Engineer: The target is a HEAT repeat domain-containing protein from Anaerolineaceae, possibly a single domain of it: MNIMLKKLAGGDLRSIGNSDEIVKIILKNTGDFKHLFEGLYSADPVIRMRSADAIEKITQTRPDLLYHYKNEILDLATKTEQKEMRWHFAQIMPRLDLAEHERKHAFHIIEGYLNSQSAIVQACSLECLYDLGEKDAVLREKAIDYLQQGLESNYKAVQARSRKILSKNDVK

The starting binder is this nanobody: QVQLVESGGGLVQPGGRLRLSCAASGFTDLIFEMQWYRQSPGTERELVAAIILDSGRADYGDSVKGRFTISRDNAKTTVYLEMNSLKPEDTATYYCSARAESVDYWGRGTQVTVSS

Folding the sequences together gives this model.
Amino acid sequence: MNIMLKKLAGGDLRSIGNSDEIVKIILKNTGDFKHLFEGLYSADPVIRMRSADAIEKITQTRPDLLYHYKNEILDLATKTEQKEMRWHFAQIMPRLDLAEHERKHAFHIIEGYLNSQSAIVQACSLECLYDLGEKDAVLREKAIDYLQQGLESNYKAVQARSRKILSKNDVK
Amino acid sequence: QVQLVESGGGLVQPGGRLRLSCAASGFTDLIFEMQWYRQSPGTERELVAAIILDSGRADYGDSVKGRFTISRDNAKTTVYLEMNSLKPEDTATYYCSARAESVDYWGRGTQVTVSS
Repeated sequence: MNIMLKKLAGGDLRSIGNSDEIVKIILKNTGDFKHLFEGLYSADPVIRMRSADAIEKITQTRPDLLYHYKNEILDLATKTEQKEMRWHFAQIMPRLDLAEHERKHAFHIIEGYLNSQSAIVQACSLECLYDLGEKDAVLREKAIDYLQQGLESNYKAVQARSRKILSKNDVK
Repeated sequence: QVQLVESGGGLVQPGGRLRLSCAASGFTDLIFEMQWYRQSPGTERELVAAIILDSGRADYGDSVKGRFTISRDNAKTTVYLEMNSLKPEDTATYYCSARAESVDYWGRGTQVTVSS
């Protein structure tokens, strides 16, 4: 287990269990991003979750660091059943530099996440579908249909996310 | 949005016991992990304990392992820190943190002072 993953695993007073420290380390030396990315393949679901969380935080400002990992992310997003991975993939998917056919593929993957019994997964996935449709009217129309269904969700968070995104779309 | 309110801090003698609470409100179904941090003046904030809300898996810093227990009540969206065998070195402001899907939320903290 590399040093980045040891920090994410917990048990160290200075850093363990807190992705914020890892985010600072990686933003200071981005060559270490590959070591963080290895955490997504860990046998420990907590290391997977915390790795994904750190990757999401880093790529809010440095989405370019995902350049070499597009195929790995699409593959992981297809195969994972872990809800913590699914919602983080929904957050980072629109940050990938996707060709048209890859965007349709990603859309299909994230559509499957809408069956999750997790409010976080559903809310993040709805937003992802909307964002993937930014340059594709067919995808955007599908995303809007899903968002309208989200207004009737049993989860307040999904209802609120659906209203927020639909309100943003109406301004356009 | 999520709001966190800590309570239960105070003055206690060495060897004593305290129970901290952190009550979450807002869109709490977006929270997947809650944490306790502490900070003494002139030091960096350190992670004390963490709990993954769905599974209940807990992790602890080495200095508190065996003495502190983190637990949760998801029905009330409250997380607890049971602190036993308190030492003067445990004196700090204790902060609750919630990790949600896109941001971390922080409470204002509660003071714990361990002194004879």

Where does it sit?

Analyst: On a mostly helical surface. The target offers nonpolar side chains at Val46, Met49, Trp87 and Ile120, among charged ones such as Arg50, Asp53, Lys57, Lys83 and Arg161. All three binder CDR loops reach it. Numbering is sequential along each chain, with no antibody scheme. Every structure and outcome here is predicted, and no binding is measured.

Engineer: What happens with binder Phe32 to Val in CDR1, together with Asp54 to Phe in CDR2?

Analyst: That variant ranks far worse than the parent sequence, meaning the best design so far. Phe32 lies against target Met49, Trp87 and Ile120, while Asp54 forms a salt bridge with target Lys83. Shrinking the ring or removing the charge could each hurt, but the variant has no reliable placement, and the effects cannot be separated.

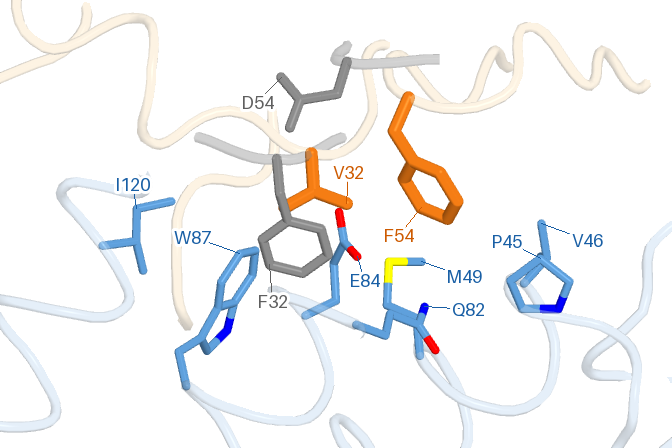
Phe32 to Val and Asp54 to Phe near target Val46, Met49, Trp87 and Ile120, with old side chains gray, new ones orange and target residues blue. Throughout, dashed lines are the polar contacts of just the one model drawn; some don't hold up in repeat predictions, and the text doesn't count them.

Engineer: How about Leu30 to Val in CDR1 with Asp104 to Gln in CDR3?

Analyst: Predicted affinity decreases sharply. In the parent sequence, Leu30 touches target Ile120 and Ala157, and Asp104 pairs with target Lys57. Valine has less reach and glutamine has no charge, so both contacts may suffer, though the new pose is too uncertain to tell.

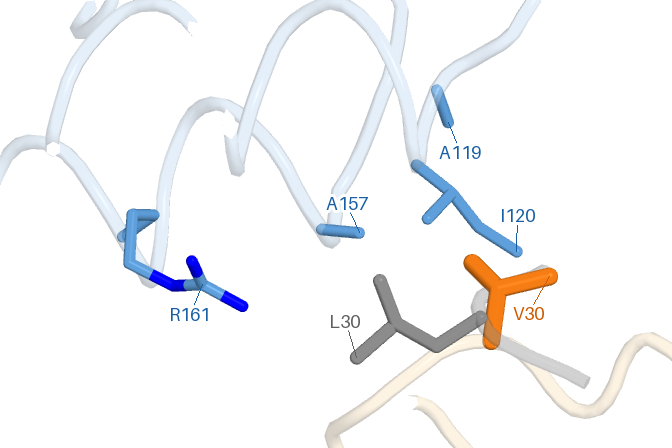
Leu30 to Val beside target Ala119, Ile120, Ala157 and Arg161.

Engineer: And Asp29 to Tyr in CDR1 with Glu101 to Asn in CDR3?

Analyst: This pair ranks far worse, with no dependable pose. Asp29 simply rests against target Ala119. Glu101 does more: it hydrogen bonds to target Gln91, lies against Ile120 and Cys124, and forms a salt bridge with Arg161. A shorter, neutral asparagine probably cannot do all that, although the bulky tyrosine may also contribute.

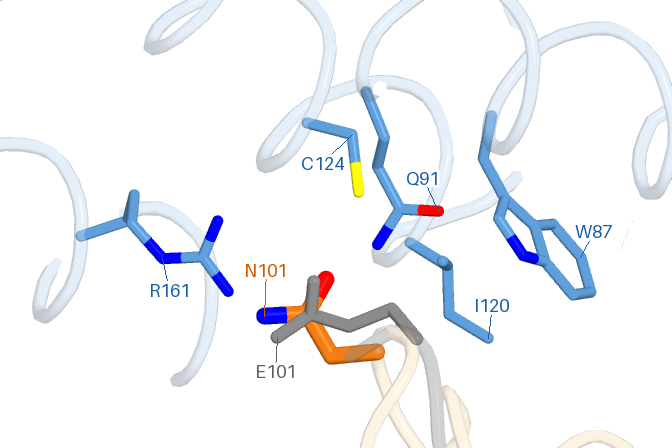
Glu101 to Asn, overlaid on the parent pose, with target Gln91, Ile120, Cys124 and Arg161.

Engineer: What does Arg99 to Gln in CDR3 do by itself?

Analyst: It causes a large decrease in predicted affinity. Arg99 forms a salt bridge with target Asp53 and hydrogen bonds to Ser19 and the backbone of Gly17. It also sits near the target's positive Arg50 and Lys57, yet a neutral replacement leaves the binder without a clear position. I infer that arginine's contacts outweigh that repulsion.

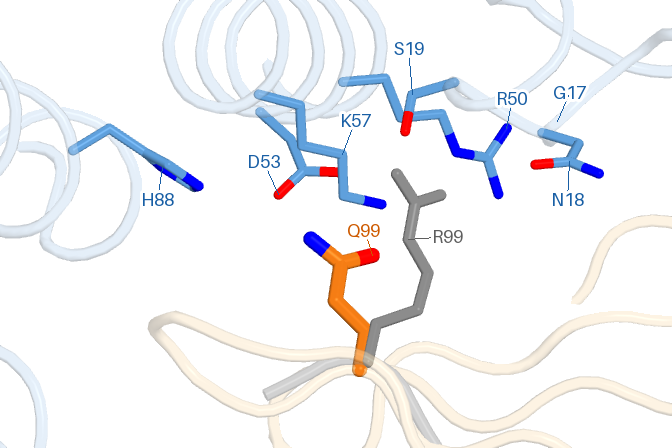
Arg99 to Gln, overlaid on the parent pose, among target Gly17, Ser19, Arg50, Asp53 and Lys57.

Engineer: Take Arg57 to Leu, in CDR2.

Analyst: The variant ranks worse. Arg57 leans on target Val46, whereas leucine gives that up and only grazes Glu84. Binder Ser55 gains a hydrogen bond to target Glu84, but binder Glu101 loses its backbone hydrogen bond to Gln91. Arginine's long side chain may reach Val46 in a way the shorter, branched leucine cannot.

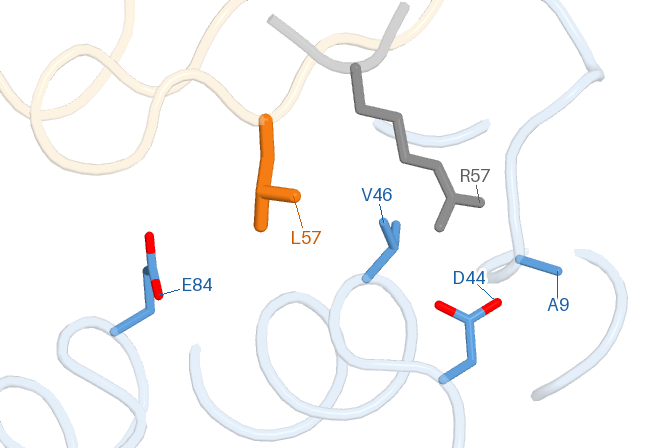
Arg57 to Leu with target Asp44, Val46 and Glu84.

Engineer: What if Asp104 to Gln comes alone?

Analyst: Predicted affinity decreases. The salt bridge to target Lys57 disappears, glutamine just brushes Asp20, and binder Glu101 again loses its backbone bond to Gln91. Aspartate seems worth keeping despite the negative Asp20 nearby. The decrease is smaller than with Leu30 to Val included, which suggests that valine adds its own cost.

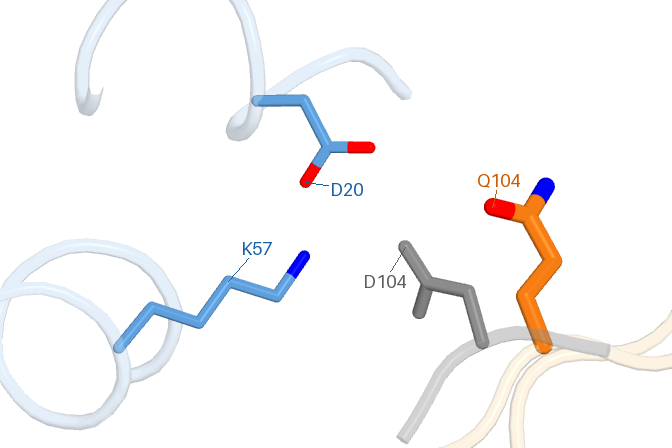
Asp104 to Gln beside target Asp20 and Lys57.

Engineer: How does Arg99 to Lys compare with the parent sequence?

Analyst: It ranks worse. Lysine stays near the target's positive Lys57 but loses the bonds to Gly17, Ser19 and Asp53. Since glutamine costs more, charge may help here, but arginine's broad guanidinium group, able to donate hydrogen bonds in several directions, appears to matter as well.

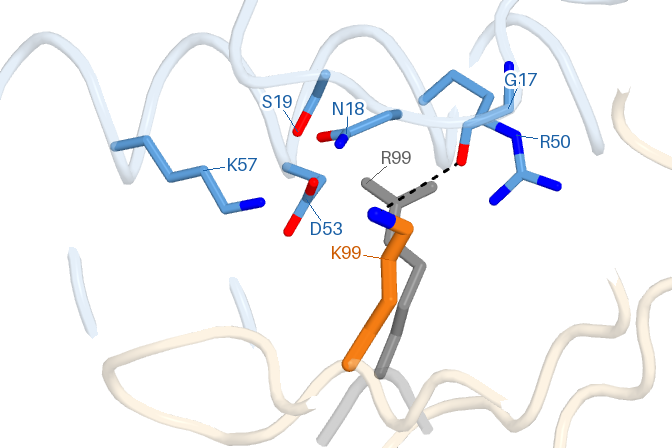
Arg99 to Lys among target Gly17, Ser19, Asp53 and Lys57.

Engineer: What about Glu33 to Leu in CDR1?

Analyst: Predicted affinity decreases steeply, and the model cannot place the binder with confidence. Glu33 forms a salt bridge with target Arg50, as does binder Asp59. Leucine cannot pair with a charge, and Asp59 alone is apparently not enough.

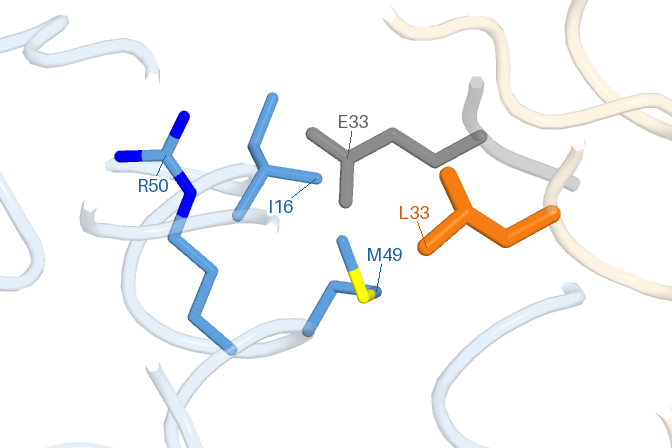
Glu33 to Leu near target Ile16, Met49 and Arg50.

Engineer: In the same loop, what comes of Ile31 to Val with Phe32 to Lys?

Analyst: The combination ranks far worse. Ile31 has only marginal contact with target Ile120, while Phe32 covers the patch of Met49, Trp87 and Ile120. Putting a charge on that nonpolar surface is the likelier problem, but neither mutation is isolated and there is no trustworthy pose to inspect.

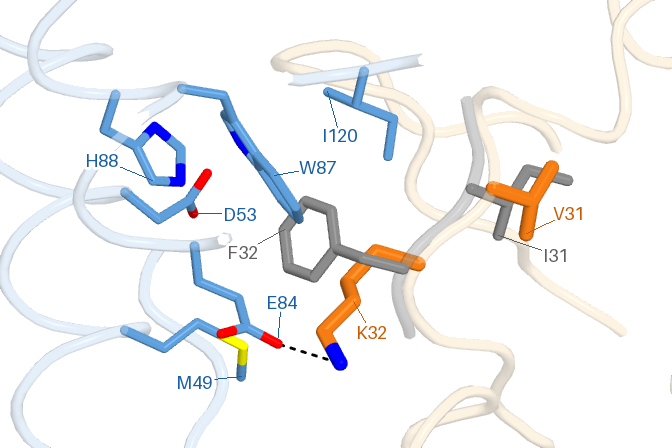
Phe32 to Lys and Ile31 to Val with target Met49, Asp53, Trp87 and Ile120.

Engineer: And Asp54 to Phe on its own?

Analyst: A large decrease in predicted affinity follows, and the binding arrangement is unresolved. Phenylalanine cannot keep the salt bridge to target Lys83, and its bulk may suit this charged spot poorly. This mutation alone could account for the result of its pairing with Phe32 to Val, so the cost of that valine remains unknown.

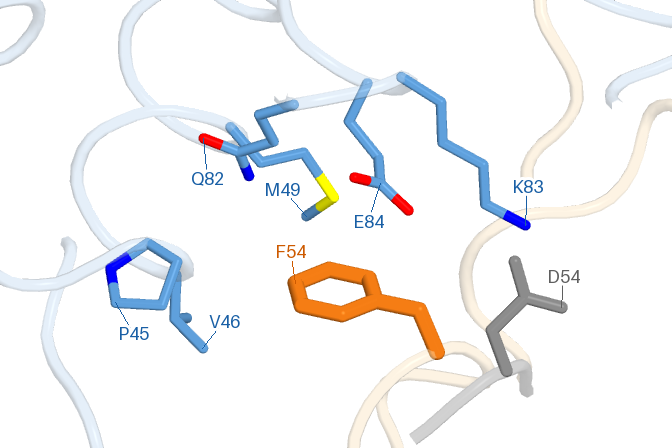
Asp54 to Phe near target Val46, Met49, Lys83 and Glu84.

Engineer: What happens with Asp29 to Thr and Leu30 to Met, both in CDR1?

Analyst: Predicted affinity increases, and this variant becomes the parent sequence. Thr29 has no consistent target contact, so the touch on Ala119 is gone, while Met30 keeps leucine's partners, Ile120 and Ala157. The pose also shifts: binder Phe32 now meets target Asp53, binder Tyr37 hydrogen bonds to the backbone of target Asn18, and binder Leu47 rests on target Ser15. The gain may come from that resettling, but neither mutation can take the credit alone.

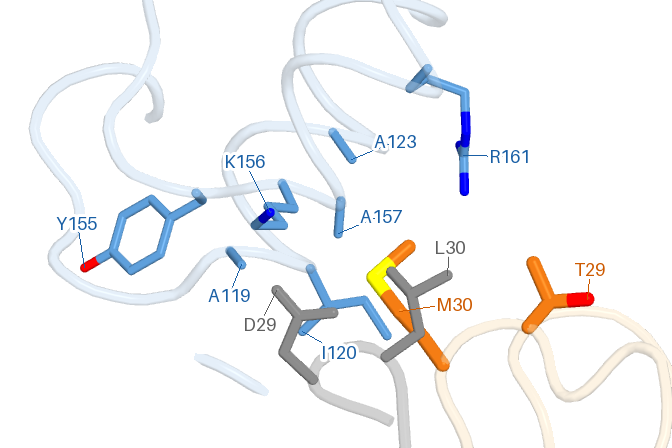
Leu30 to Met and Asp29 to Thr beside target Ala119, Ile120 and Ala157.

Engineer: From that parent sequence, how does Met30 to His with Glu33 to Thr fare?

Analyst: It ranks far worse and has no convincing pose. Histidine is more polar than the methionine lying against target Ile120 and Ala157, and threonine cannot form Glu33's salt bridge to Arg50. The earlier leucine result at 33 makes the lost charge a plausible cause, leaving histidine's share unclear.

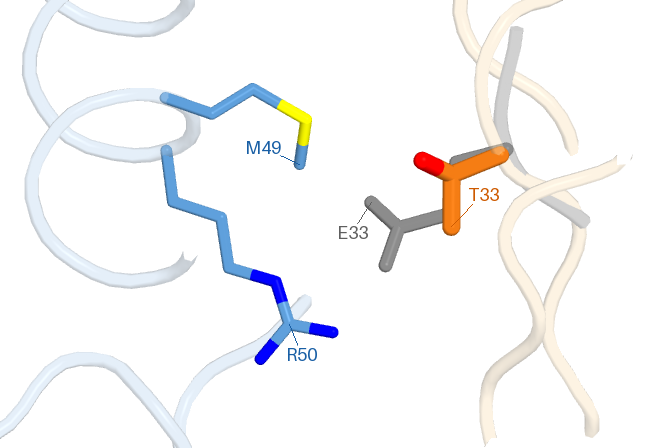
Glu33 to Thr, overlaid on the parent pose, with target Met49 and Arg50.

Engineer: What about Ser102 to Ala in CDR3?

Analyst: Predicted affinity decreases greatly. Ser102 has a backbone hydrogen bond with target Gln60, whereas alanine only skims Glu56, Lys57 and Gln60. Binder Phe32, Tyr37 and Leu47 also lose their respective contacts with target Asp53, Asn18 and Ser15. The local contacts do not explain so large an effect, since alanine has the same backbone. Perhaps the serine hydroxyl helps hold the loop's shape.

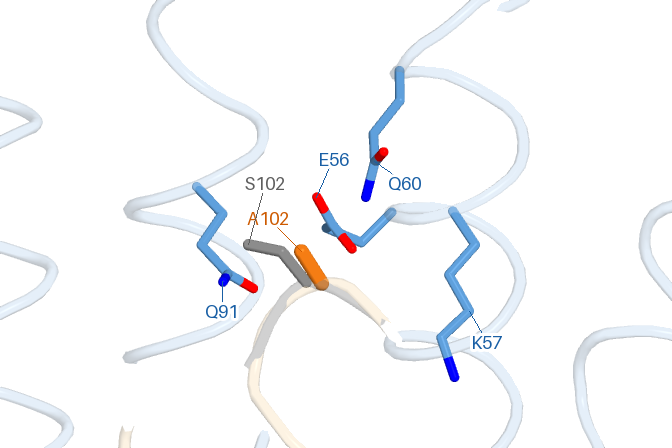
Ser102 to Ala near target Glu56, Lys57, Gln60 and Gln91.

Engineer: And Met30 to Phe?

Analyst: That ranks better and is carried forward. Phe30 keeps the contact with target Ile120 and trades Ala157 for Trp87 and Cys124. A broad, rigid ring probably fills this nonpolar patch more fully than flexible methionine. Elsewhere, binder Arg99 settles against target Asn18 and Arg50, while binder Gln35 loses a hydrogen bond to the backbone of Gly17.

Engineer: Before that mutation, while position 30 is still Met, there is also Gln35 to Ser in CDR1 with Arg99 to Tyr. How does that compare with the Met30 parent sequence?

Analyst: It ranks far worse, with an uncertain placement, and is not kept. In that parent sequence, Gln35 and Arg99 both hydrogen bond to the backbone of target Gly17, and Arg99 pairs with Asp53. Serine is shorter and tyrosine is uncharged. The result fits the other replacements at 99, though serine may share the blame.

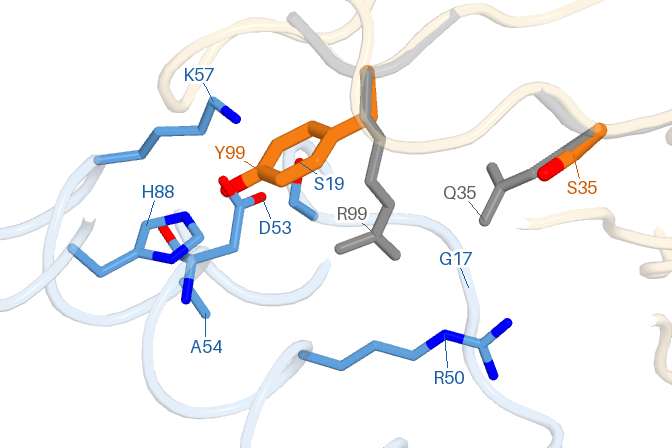
Arg99 to Tyr and Gln35 to Ser, overlaid on the parent pose, with target Gly17, Ser19, Arg50 and Asp53.

Engineer: So Met30 to Phe is a single change to that same parent sequence?

Analyst: Yes. Gln35 and Arg99 remain in place, so the increase in predicted affinity belongs to the phenylalanine mutation alone.

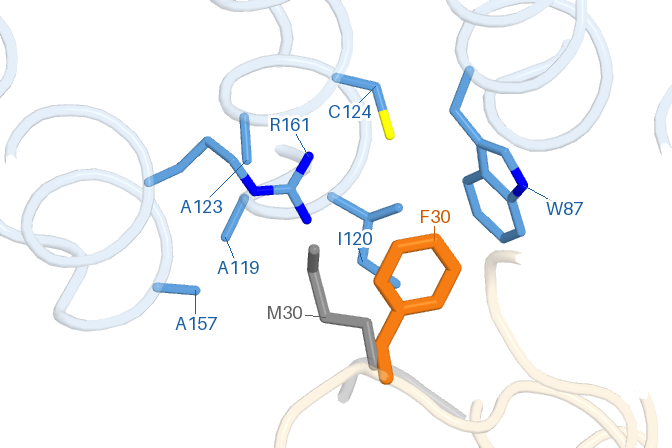
Met30 to Phe among target Trp87, Ile120, Cys124 and Ala157.

Engineer: Which design is best overall?

Analyst: The one carrying Asp29 to Thr and Leu30 to Phe relative to the start. It ranks far better than the starting nanobody and has a confidently predicted interface: QVQLVESGGGLVQPGGRLRLSCAASGFTTFIFEMQWYRQSPGTERELVAAIILDSGRADYGDSVKGRFTISRDNAKTTVYLEMNSLKPEDTATYYCSARAESVDYWGRGTQVTVSS

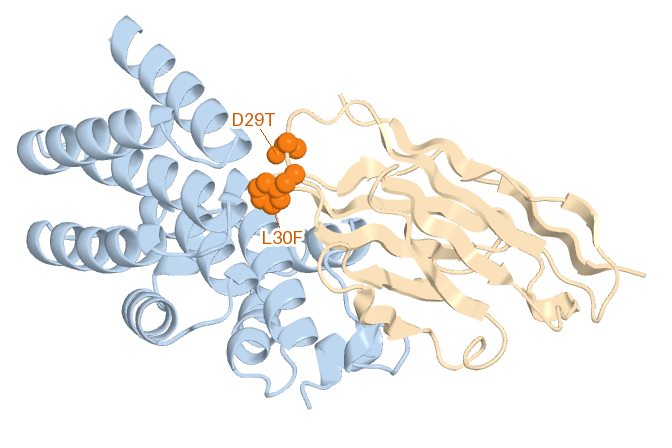
The whole final complex, with the target pale blue, the binder pale orange and the changed side chains, Thr29 and Phe30, as orange spheres.

Engineer: What does this target want from a binder?

Analyst: The predictions favor aromatic side chains at binder positions 30 and 32, covering target Met49, Trp87, Ile120 and Cys124. The evidence is direct at 30, while 32 only changes alongside other positions. Position 29 appears not to need a target contact.

Around that core, they favor acidic binder residues facing the target's positive charges: Glu33 and Asp59 with Arg50, Asp54 with Lys83, Glu101 with Arg161, and Asp104 with Lys57. Single mutations support this at 33, 54 and 104. They also favor arginine at 99 for target Asp53, arginine at 57 against Val46, and serine at 102 beside Gln60.

They argue against neutralizing those salt bridges, even with a like charge nearby, and probably against placing a charge on the nonpolar core. Seemingly conservative swaps need care too, since both Arg99 to Lys and Ser102 to Ala decrease predicted affinity.